# Nanobody design against a Streptomycetaceae DUF3224 protein

The target was a DUF3224 domain-containing protein from Streptomycetaceae, possibly a single domain of it. The site spanned several strands and neighbouring loops, mixing hydrophobic side chains (Trp15, Tyr55, Phe88, Ile93) with polar ones (Glu17, Arg29, His121).

Target sequence: MTEQPTAGTFACDNWQEKPAAGEADNGVRTARASSVNIYRGLVEGTGHCEYTLVYRSGGDGVFSGYERITGAVAGRKGSLVLEHRGTFSATTISCALTVVPGSGTDELTGVTGSGGFTASHGEEATAYAFEAEWAAAG

Starting nanobody: EVQLQESGGGLVQAGGSLRLSCAASGSIDGIYSSGWYRQAPGKQREVVAVIFNLGFTNYVDSVKGRFTISRDNAKNTVYLQMNSLKPEDTAVYYCNVESFGDDWSDEWGKGTLVTVSS

Here is the predicted structure of the unmutated complex.
């Protein structure tokens, strides 16, 4: 079993990006970005993302950041925060997703979980995997 | 410095389509976004569409669903496909790039006129 089932899709909207620091002597550059993800599937709602990107000299790189999602997860309403950690190349973005412990509100109180996605550049929607788990307190 | 040359403007009837091209040359390393802006007579220049190195795009609401920005990295060229054109799209369209460093993001083309007749 090498593939997790798709939990849904999201579409990235309103991507904004600007340099965070100038170019280093070795060609490494940093940028800050933000976006909005519109979720369907296991997650229904809107996520607001803030990222730091590190471009290496070849244009590939790494990124990390946080996404606050408001809506519903598996029918439970509330909000949560996902940590994003990933890589990008000329063709592909790969990202691991982890629920920030303690970030769940309302019906999402006590949520934990993880997932990920791999996207090709130019896709209108990205399939994601995500599994949510709940603390006993509810 | 970067030199930008737009082409593809012209006169078109409402409902029609045009494809604008913006070829970049010169010191193109360090460009992290490319975009299209427009300026109608008597109005301020406004953003139309932007495409970033990672392939993400951003559009002004009035053109969403009608305009598509794309990039051909082999030709260092950015395109704006304009469909379902309206008279209010009439403007001079400018190509713009933004670069890393001390923000020389004001590299602009000379513009290409798009006229949409009713």
């Amino acid at each position: 079993m090498t593939e997790q089932p798709t939990a849904g899709t999201f579409a990235c909207d309103n991507w904004q990006e600007k340099p965070a620091a100038g170019e280093a002597d070795n060609g490494v550059r940093t940028a800050r970005a933000s976006s909005v993800n519109i979720y369907r599937g296991l997650v229904e709602g809107t996520g607001h993302c803030e990222y730091t990107l590190v471009y290496r000299s070849g244009g590939d790189g790494v990124f990390s950041g946080y996404e606050r999602i408001t809506g519903a997860v598996a029918g439970r309403k509330g909000s949560l925060v996902l940590e994003h950690r990933g890589t990008f190349s000329a063709t592909t973005i790969s990202c691991a997703l982890t629920v920030v412990p303690g970030s769940g509100t309302d019906e999402l109180t006590g949520v934990t979980g993880s997932g990920g996605f791999t996207a090709s550049h130019g896709e209108e929607a990205t399939a994601y995997a995500f599994e949510a788990e709940w603390a006993a307190a509810g | 410095e970067v030199q930008l040359q737009e082409s593809g403007g012209g006169l078109v009837q409402a409902g029609g389509s045009l494809r604008l091209s913006c070829a970049a040359s010169g010191s193109i390393d360090g460009i992290y976004s490319s975009g299209w802006y427009r300026q109608a007579p008597g109005k301020q220049r406004e953003v139309v569409a932007v495409i970033f190195n990672l392939g993400f795009t951003n559009y002004v609401d009035s053109v969403k669903g009608r305009f598509t920005i794309s990039r051909d990295n082999a030709k260092n060229t950015v395109y704006l496909q304009m469909n379902s054109l309206k008279p209010e799209d009439t403007a001079v369209y400018y190509c713009n790039v933004e670069s890393f460093g001390d923000d020389w993001s004001d590299e602009w083309g000379k513009g290409t006129l798009v006229t949409v007749s009713s």

Every statement about binding rests on predicted structures, and nothing was measured. Numbering is sequential along each chain, not by an antibody scheme. Residues belong to the nanobody unless marked as the target's. Each variant was compared with the parent sequence, the best design up to that point.

## CDR2 and the surface around target Tyr55 and His121

Asn53Tyr, in CDR2, was predicted to boost binding. Asparagine had packed only on target Tyr55. In a shifted pose, tyrosine also reached target Gly59, Phe88 and His121, hydrogen bonding to the Gly59 backbone and, through its own backbone, to His121. A long ring with a polar tip seemed to suit this mixed surface, and the variant became the parent sequence.

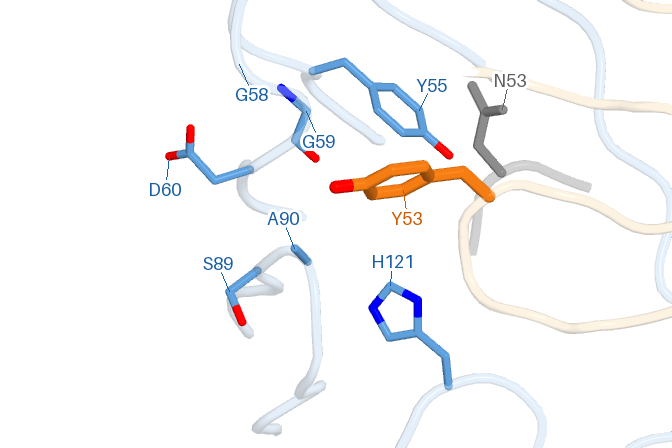
Asn53Tyr near target Tyr55, Gly59 and His121, with the old side chain gray, the new one orange and target residues blue. In every panel, a dashed line is a polar contact in that particular model; the text goes by what most predictions agree on, which may be fewer bonds.

Tyr53Ala scored below the parent sequence. Alanine only grazed target Tyr55 and lost the tyrosine's other contacts as the pose moved, suggesting that a methyl group was too small to bridge this surface.

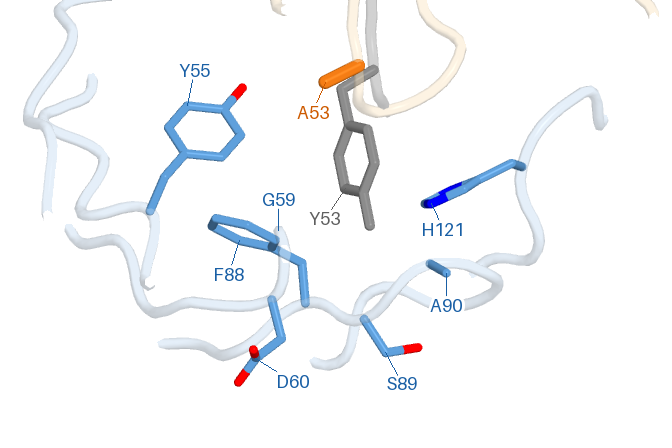
Tyr53Ala beside target Tyr55, Phe88 and His121.

Tyr53Arg/Gly55Leu/Asn58Gly, all in CDR2, was expected to be a much weaker binder. It removed the tyrosine ring, added bulk near target His121 and Gly122, and deleted a side chain that had hydrogen bonded to the target Trp15 backbone. No reliable binding mode emerged, and the mutations' effects could not be separated.

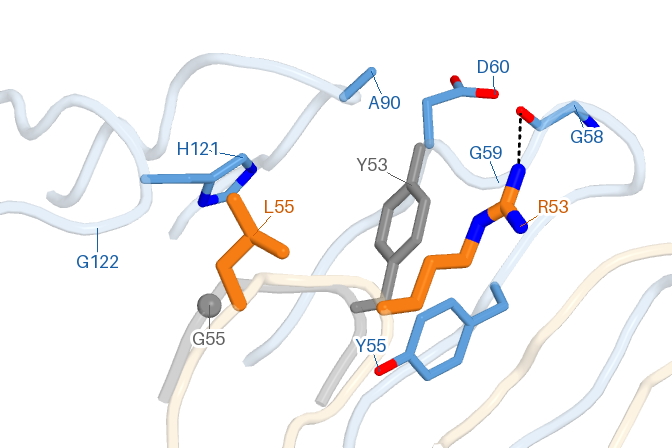
Tyr53Arg and Gly55Leu with target Tyr55, Gly59, His121 and Gly122.

Gly55His was predicted to be harmful. Glycine had lightly brushed target His121 and Gly122. Histidine packed on that His121, but Tyr53 lost its hold on target His121 and Phe88, so the new ring may have displaced a more useful one.

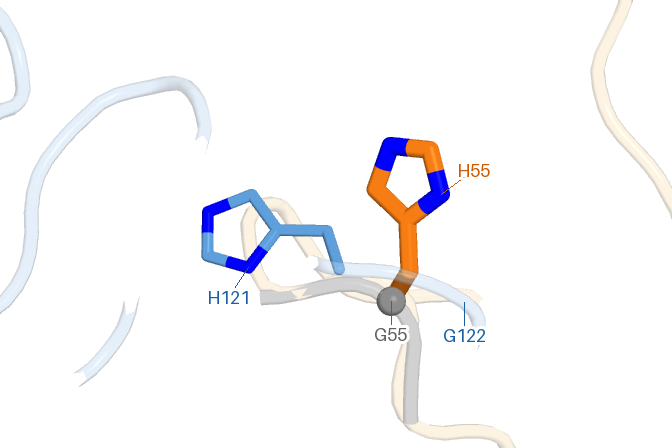
Gly55His next to target His121 and Gly122.

Tyr53Gln/Phe56Leu/Trp104Gln was predicted to diminish binding sharply. Gln53 kept only target Tyr55, while Leu56 kept target Trp15 but lost Cys12 and Ile93. In CDR3, Trp104 had packed on target Arg29 and Tyr55, whereas glutamine found no lasting partner. The pose shifted, plausibly because so much aromatic surface disappeared at once.

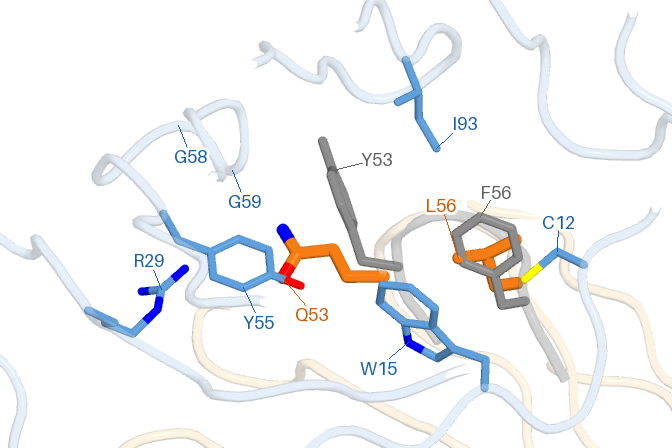
Tyr53Gln and Phe56Leu among target Cys12, Trp15, Tyr55 and Ile93.

## Along the edge of target Trp15

Thr57Phe, in CDR2, was expected to hurt. Threonine had made only glancing contact with target Trp15, and phenylalanine settled on nothing. Leu54 also lost its main-chain hydrogen bond with target Gly122, hinting that the ring disturbed the loop.

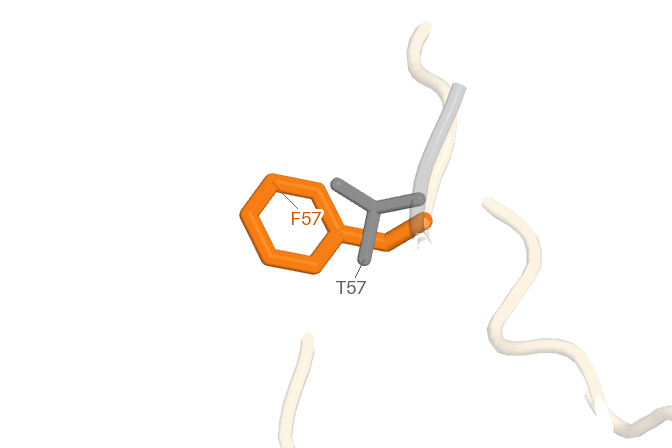
Thr57Phe, with no target residue near enough to draw.

For Phe52Glu, also in CDR2, the prediction was diminished binding. Phenylalanine had lain against target Trp15 and Glu17. Glutamate kept the tryptophan contact but brought a negative charge close to that Glu17, probably exchanging packing for repulsion.

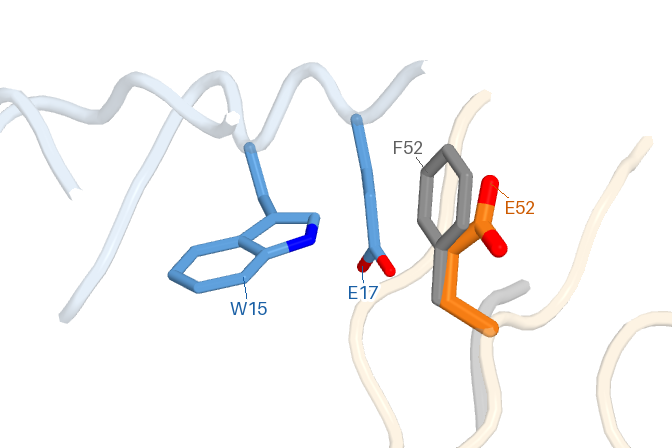
Phe52Glu facing target Trp15 and Glu17.

Asn58Thr scored above the parent sequence and replaced it. Both residues hydrogen bonded to the target Trp15 backbone. Elsewhere, Tyr53 lost its bond to target Gly59 and Asp103 approached the like-charged target Glu23, so the contacts did not explain the gain.

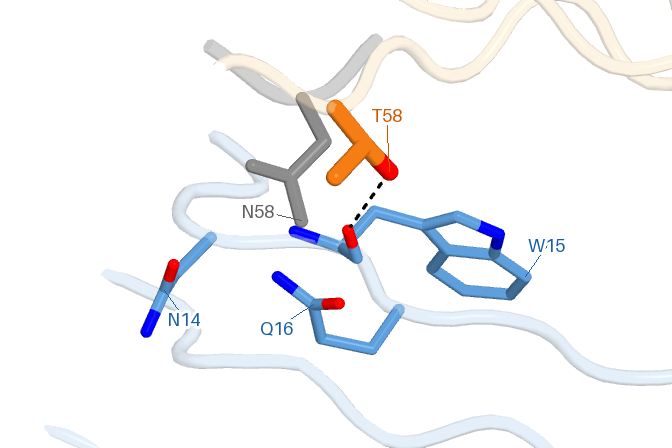
Asn58Thr alongside target Asn14, Trp15 and Gln16.

## CDR3 and the aromatic side of CDR2

Trp104Ile was expected to hurt badly. Tryptophan had covered target Ala24, Arg29 and Tyr55, while isoleucine made no stable contact. The salt bridge from Glu98 to target Arg29 disappeared too, as did Leu54's contacts with target Ile93 and Gly122. The broad indole ring, well suited to lying against arginine and tyrosine, apparently steadied the wider interface.

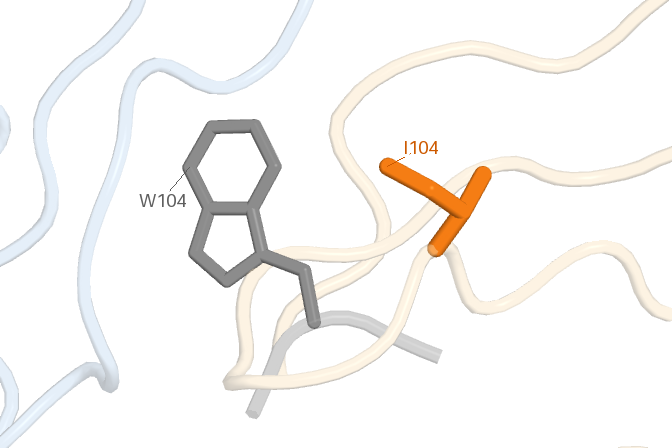
Trp104Ile, with the old binder overlaid on the new pose and no target residue close enough to show.

On its own, Phe56Leu was predicted to be harmless, scoring about level with the parent sequence, which was kept. Leucine still packed on target Cys12 and Trp15 and gave up only Ile93. This suggested that a ring was optional here, and that the earlier triple variant suffered mainly from its two glutamines.

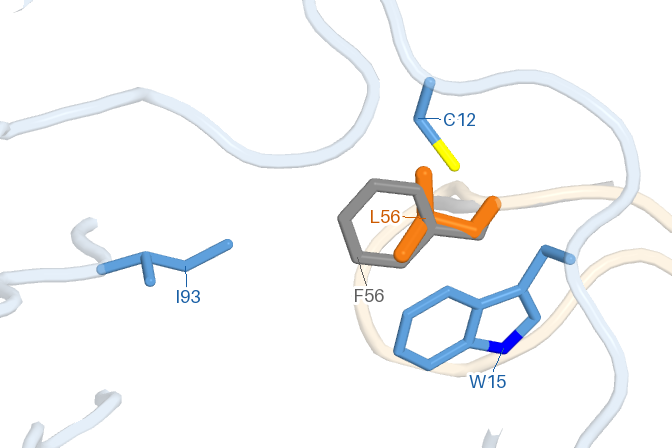
Phe56Leu against target Cys12, Trp15 and Ile93.

Phe52Lys/Thr57Tyr/Gly101Arg scored far below the parent sequence. It removed the ring lying on target Trp15 and Glu17, enlarged position 57, and put arginine in CDR3 where glycine had skimmed target Gly27. The complex could not be modelled with confidence, leaving the cause unresolved.

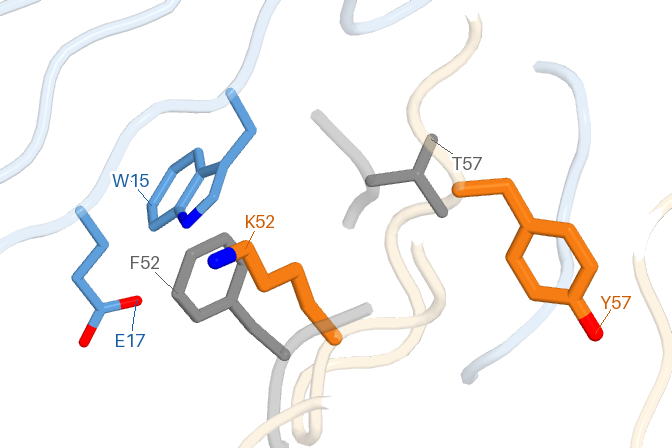
Phe52Lys and Thr57Tyr near target Trp15 and Glu17.

## The CDR loops between target Trp15 and Tyr55

Gly30Ile/Phe52Tyr/Phe56Tyr was expected to be a stronger binder. In CDR1, Ile30 packed on target Tyr55, where glycine had lacked a steady partner. Both tyrosines preserved the phenylalanines' packing, and Tyr56 added target Gly122. As the pose shifted, Tyr32 traded target Glu17 and Pro19 for Ala24 and Arg29, and Tyr53 regained its bond to target Gly59. The added packing may have helped, though no single mutation could be credited. All three entered the parent sequence.

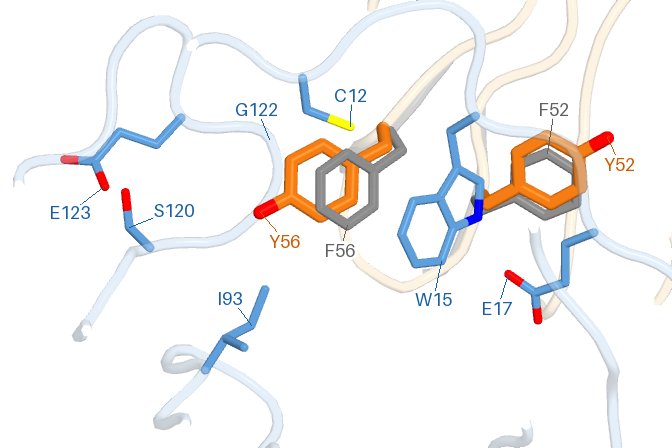
Phe56Tyr and Phe52Tyr with target Cys12, Trp15, Glu17, Ile93 and Gly122.

Tyr56Leu/Thr57Ile/Glu98Lys was predicted to diminish binding. Leu56 lost target Ile93 and Gly122, and Ile57 lacked the main-chain hydrogen bond that Thr57 had by then formed with target Trp15. In CDR3, Lys98 could not replace glutamate's salt bridge to the positive target Arg29. The pose moved and Ile30 left target Tyr55; any of these losses could have contributed.

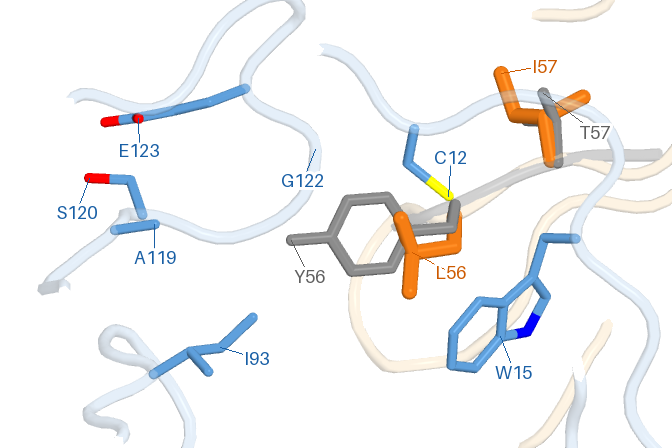
Tyr56Leu and Thr57Ile near target Cys12, Trp15, Ile93 and Gly122.

Gly55His/Thr57Ala/Thr58Met was predicted to be very harmful. His55 again packed on target His121, Ala57 kept the main-chain bond to target Trp15, and Met58 packed on target Gln16, which threonine had only grazed. Ile30, however, lost target Tyr55. Histidine was a suspect, having scored poorly alone, but the contacts did not account for so large a drop.

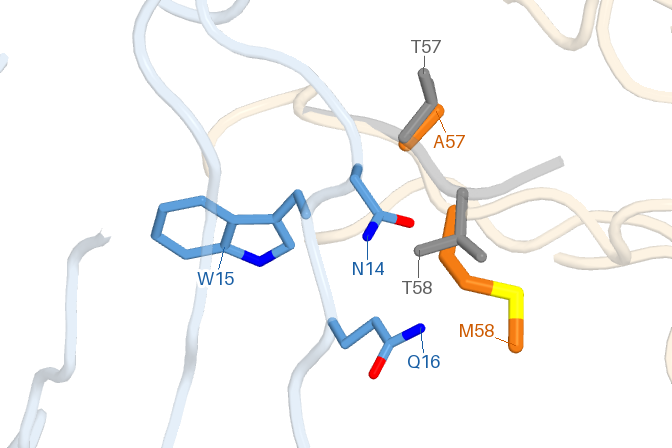
Thr58Met and Thr57Ala beside target Asn14, Trp15 and Gln16.

Thr58Val scored below the parent sequence. Threonine had lightly touched target Asn14, Trp15 and Gln16, while valine brushed only Trp15. Trp104 gained packing, but Thr57 lost its main-chain bond to target Trp15 and Tyr56 left target Gly122. Since valine resembles threonine in shape, the hydroxyl may have helped seat this stretch.

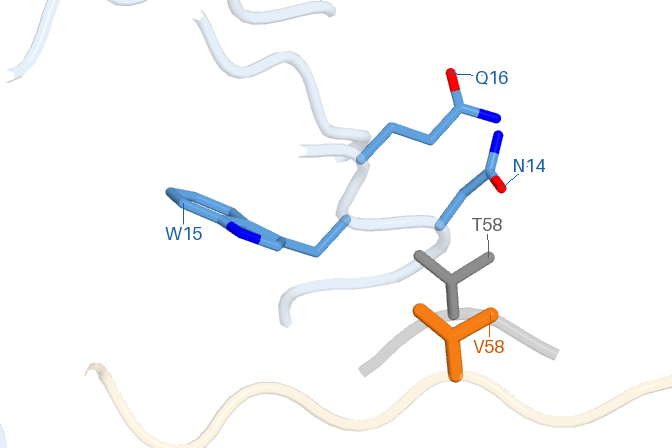
Thr58Val next to target Asn14, Trp15 and Gln16.

## The interface as a whole

The best design carried Gly30Ile/Phe52Tyr/Asn53Tyr/Phe56Tyr/Asn58Thr. It scored far above the starting nanobody, with a confidently predicted interface.

Final nanobody: EVQLQESGGGLVQAGGSLRLSCAASGSIDIIYSSGWYRQAPGKQREVVAVIYYLGYTTYVDSVKGRFTISRDNAKNTVYLQMNSLKPEDTAVYYCNVESFGDDWSDEWGKGTLVTVSS

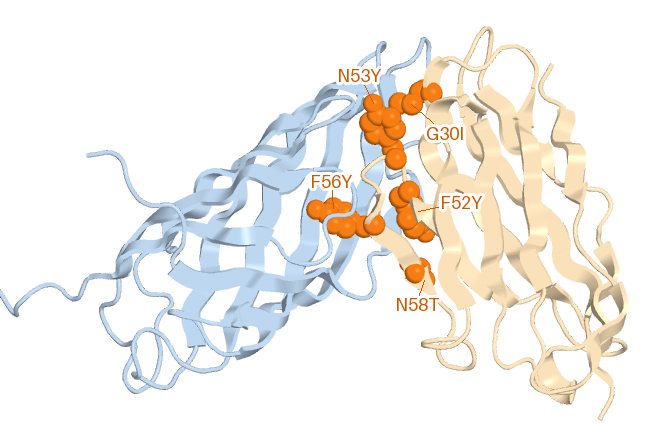
The final complex, with the target pale blue, the binder pale orange and side chains that differ from the start as orange spheres.

The predictions favored an interface centred on CDR2. Position 53 called for a tyrosine spanning target Tyr55, Gly59, Phe88 and His121, beside Leu54, which packed on the hydrophobic patch and paired with the target Gly122 backbone. Target Trp15 was best served by an aromatic residue at 52 and a largely hydrophobic one at 56, where leucine had matched phenylalanine. Glycine was preferred at 55, and threonine at 57 and 58.

Outside CDR2, the models favored tryptophan at 104, although its partners varied, ending as target Glu23 and Ala24. The best design also placed Ile30 and Tyr32 on target Tyr55, Glu98 opposite target Arg29, and Phe100 on the target loop from Ala24 to Gly27, though none of these was tested alone. The predictions argued against shrinking Tyr53 or Trp104, adding bulk at 55 or 57, placing an acid at 52 near target Glu17, and removing the hydroxyl at 58.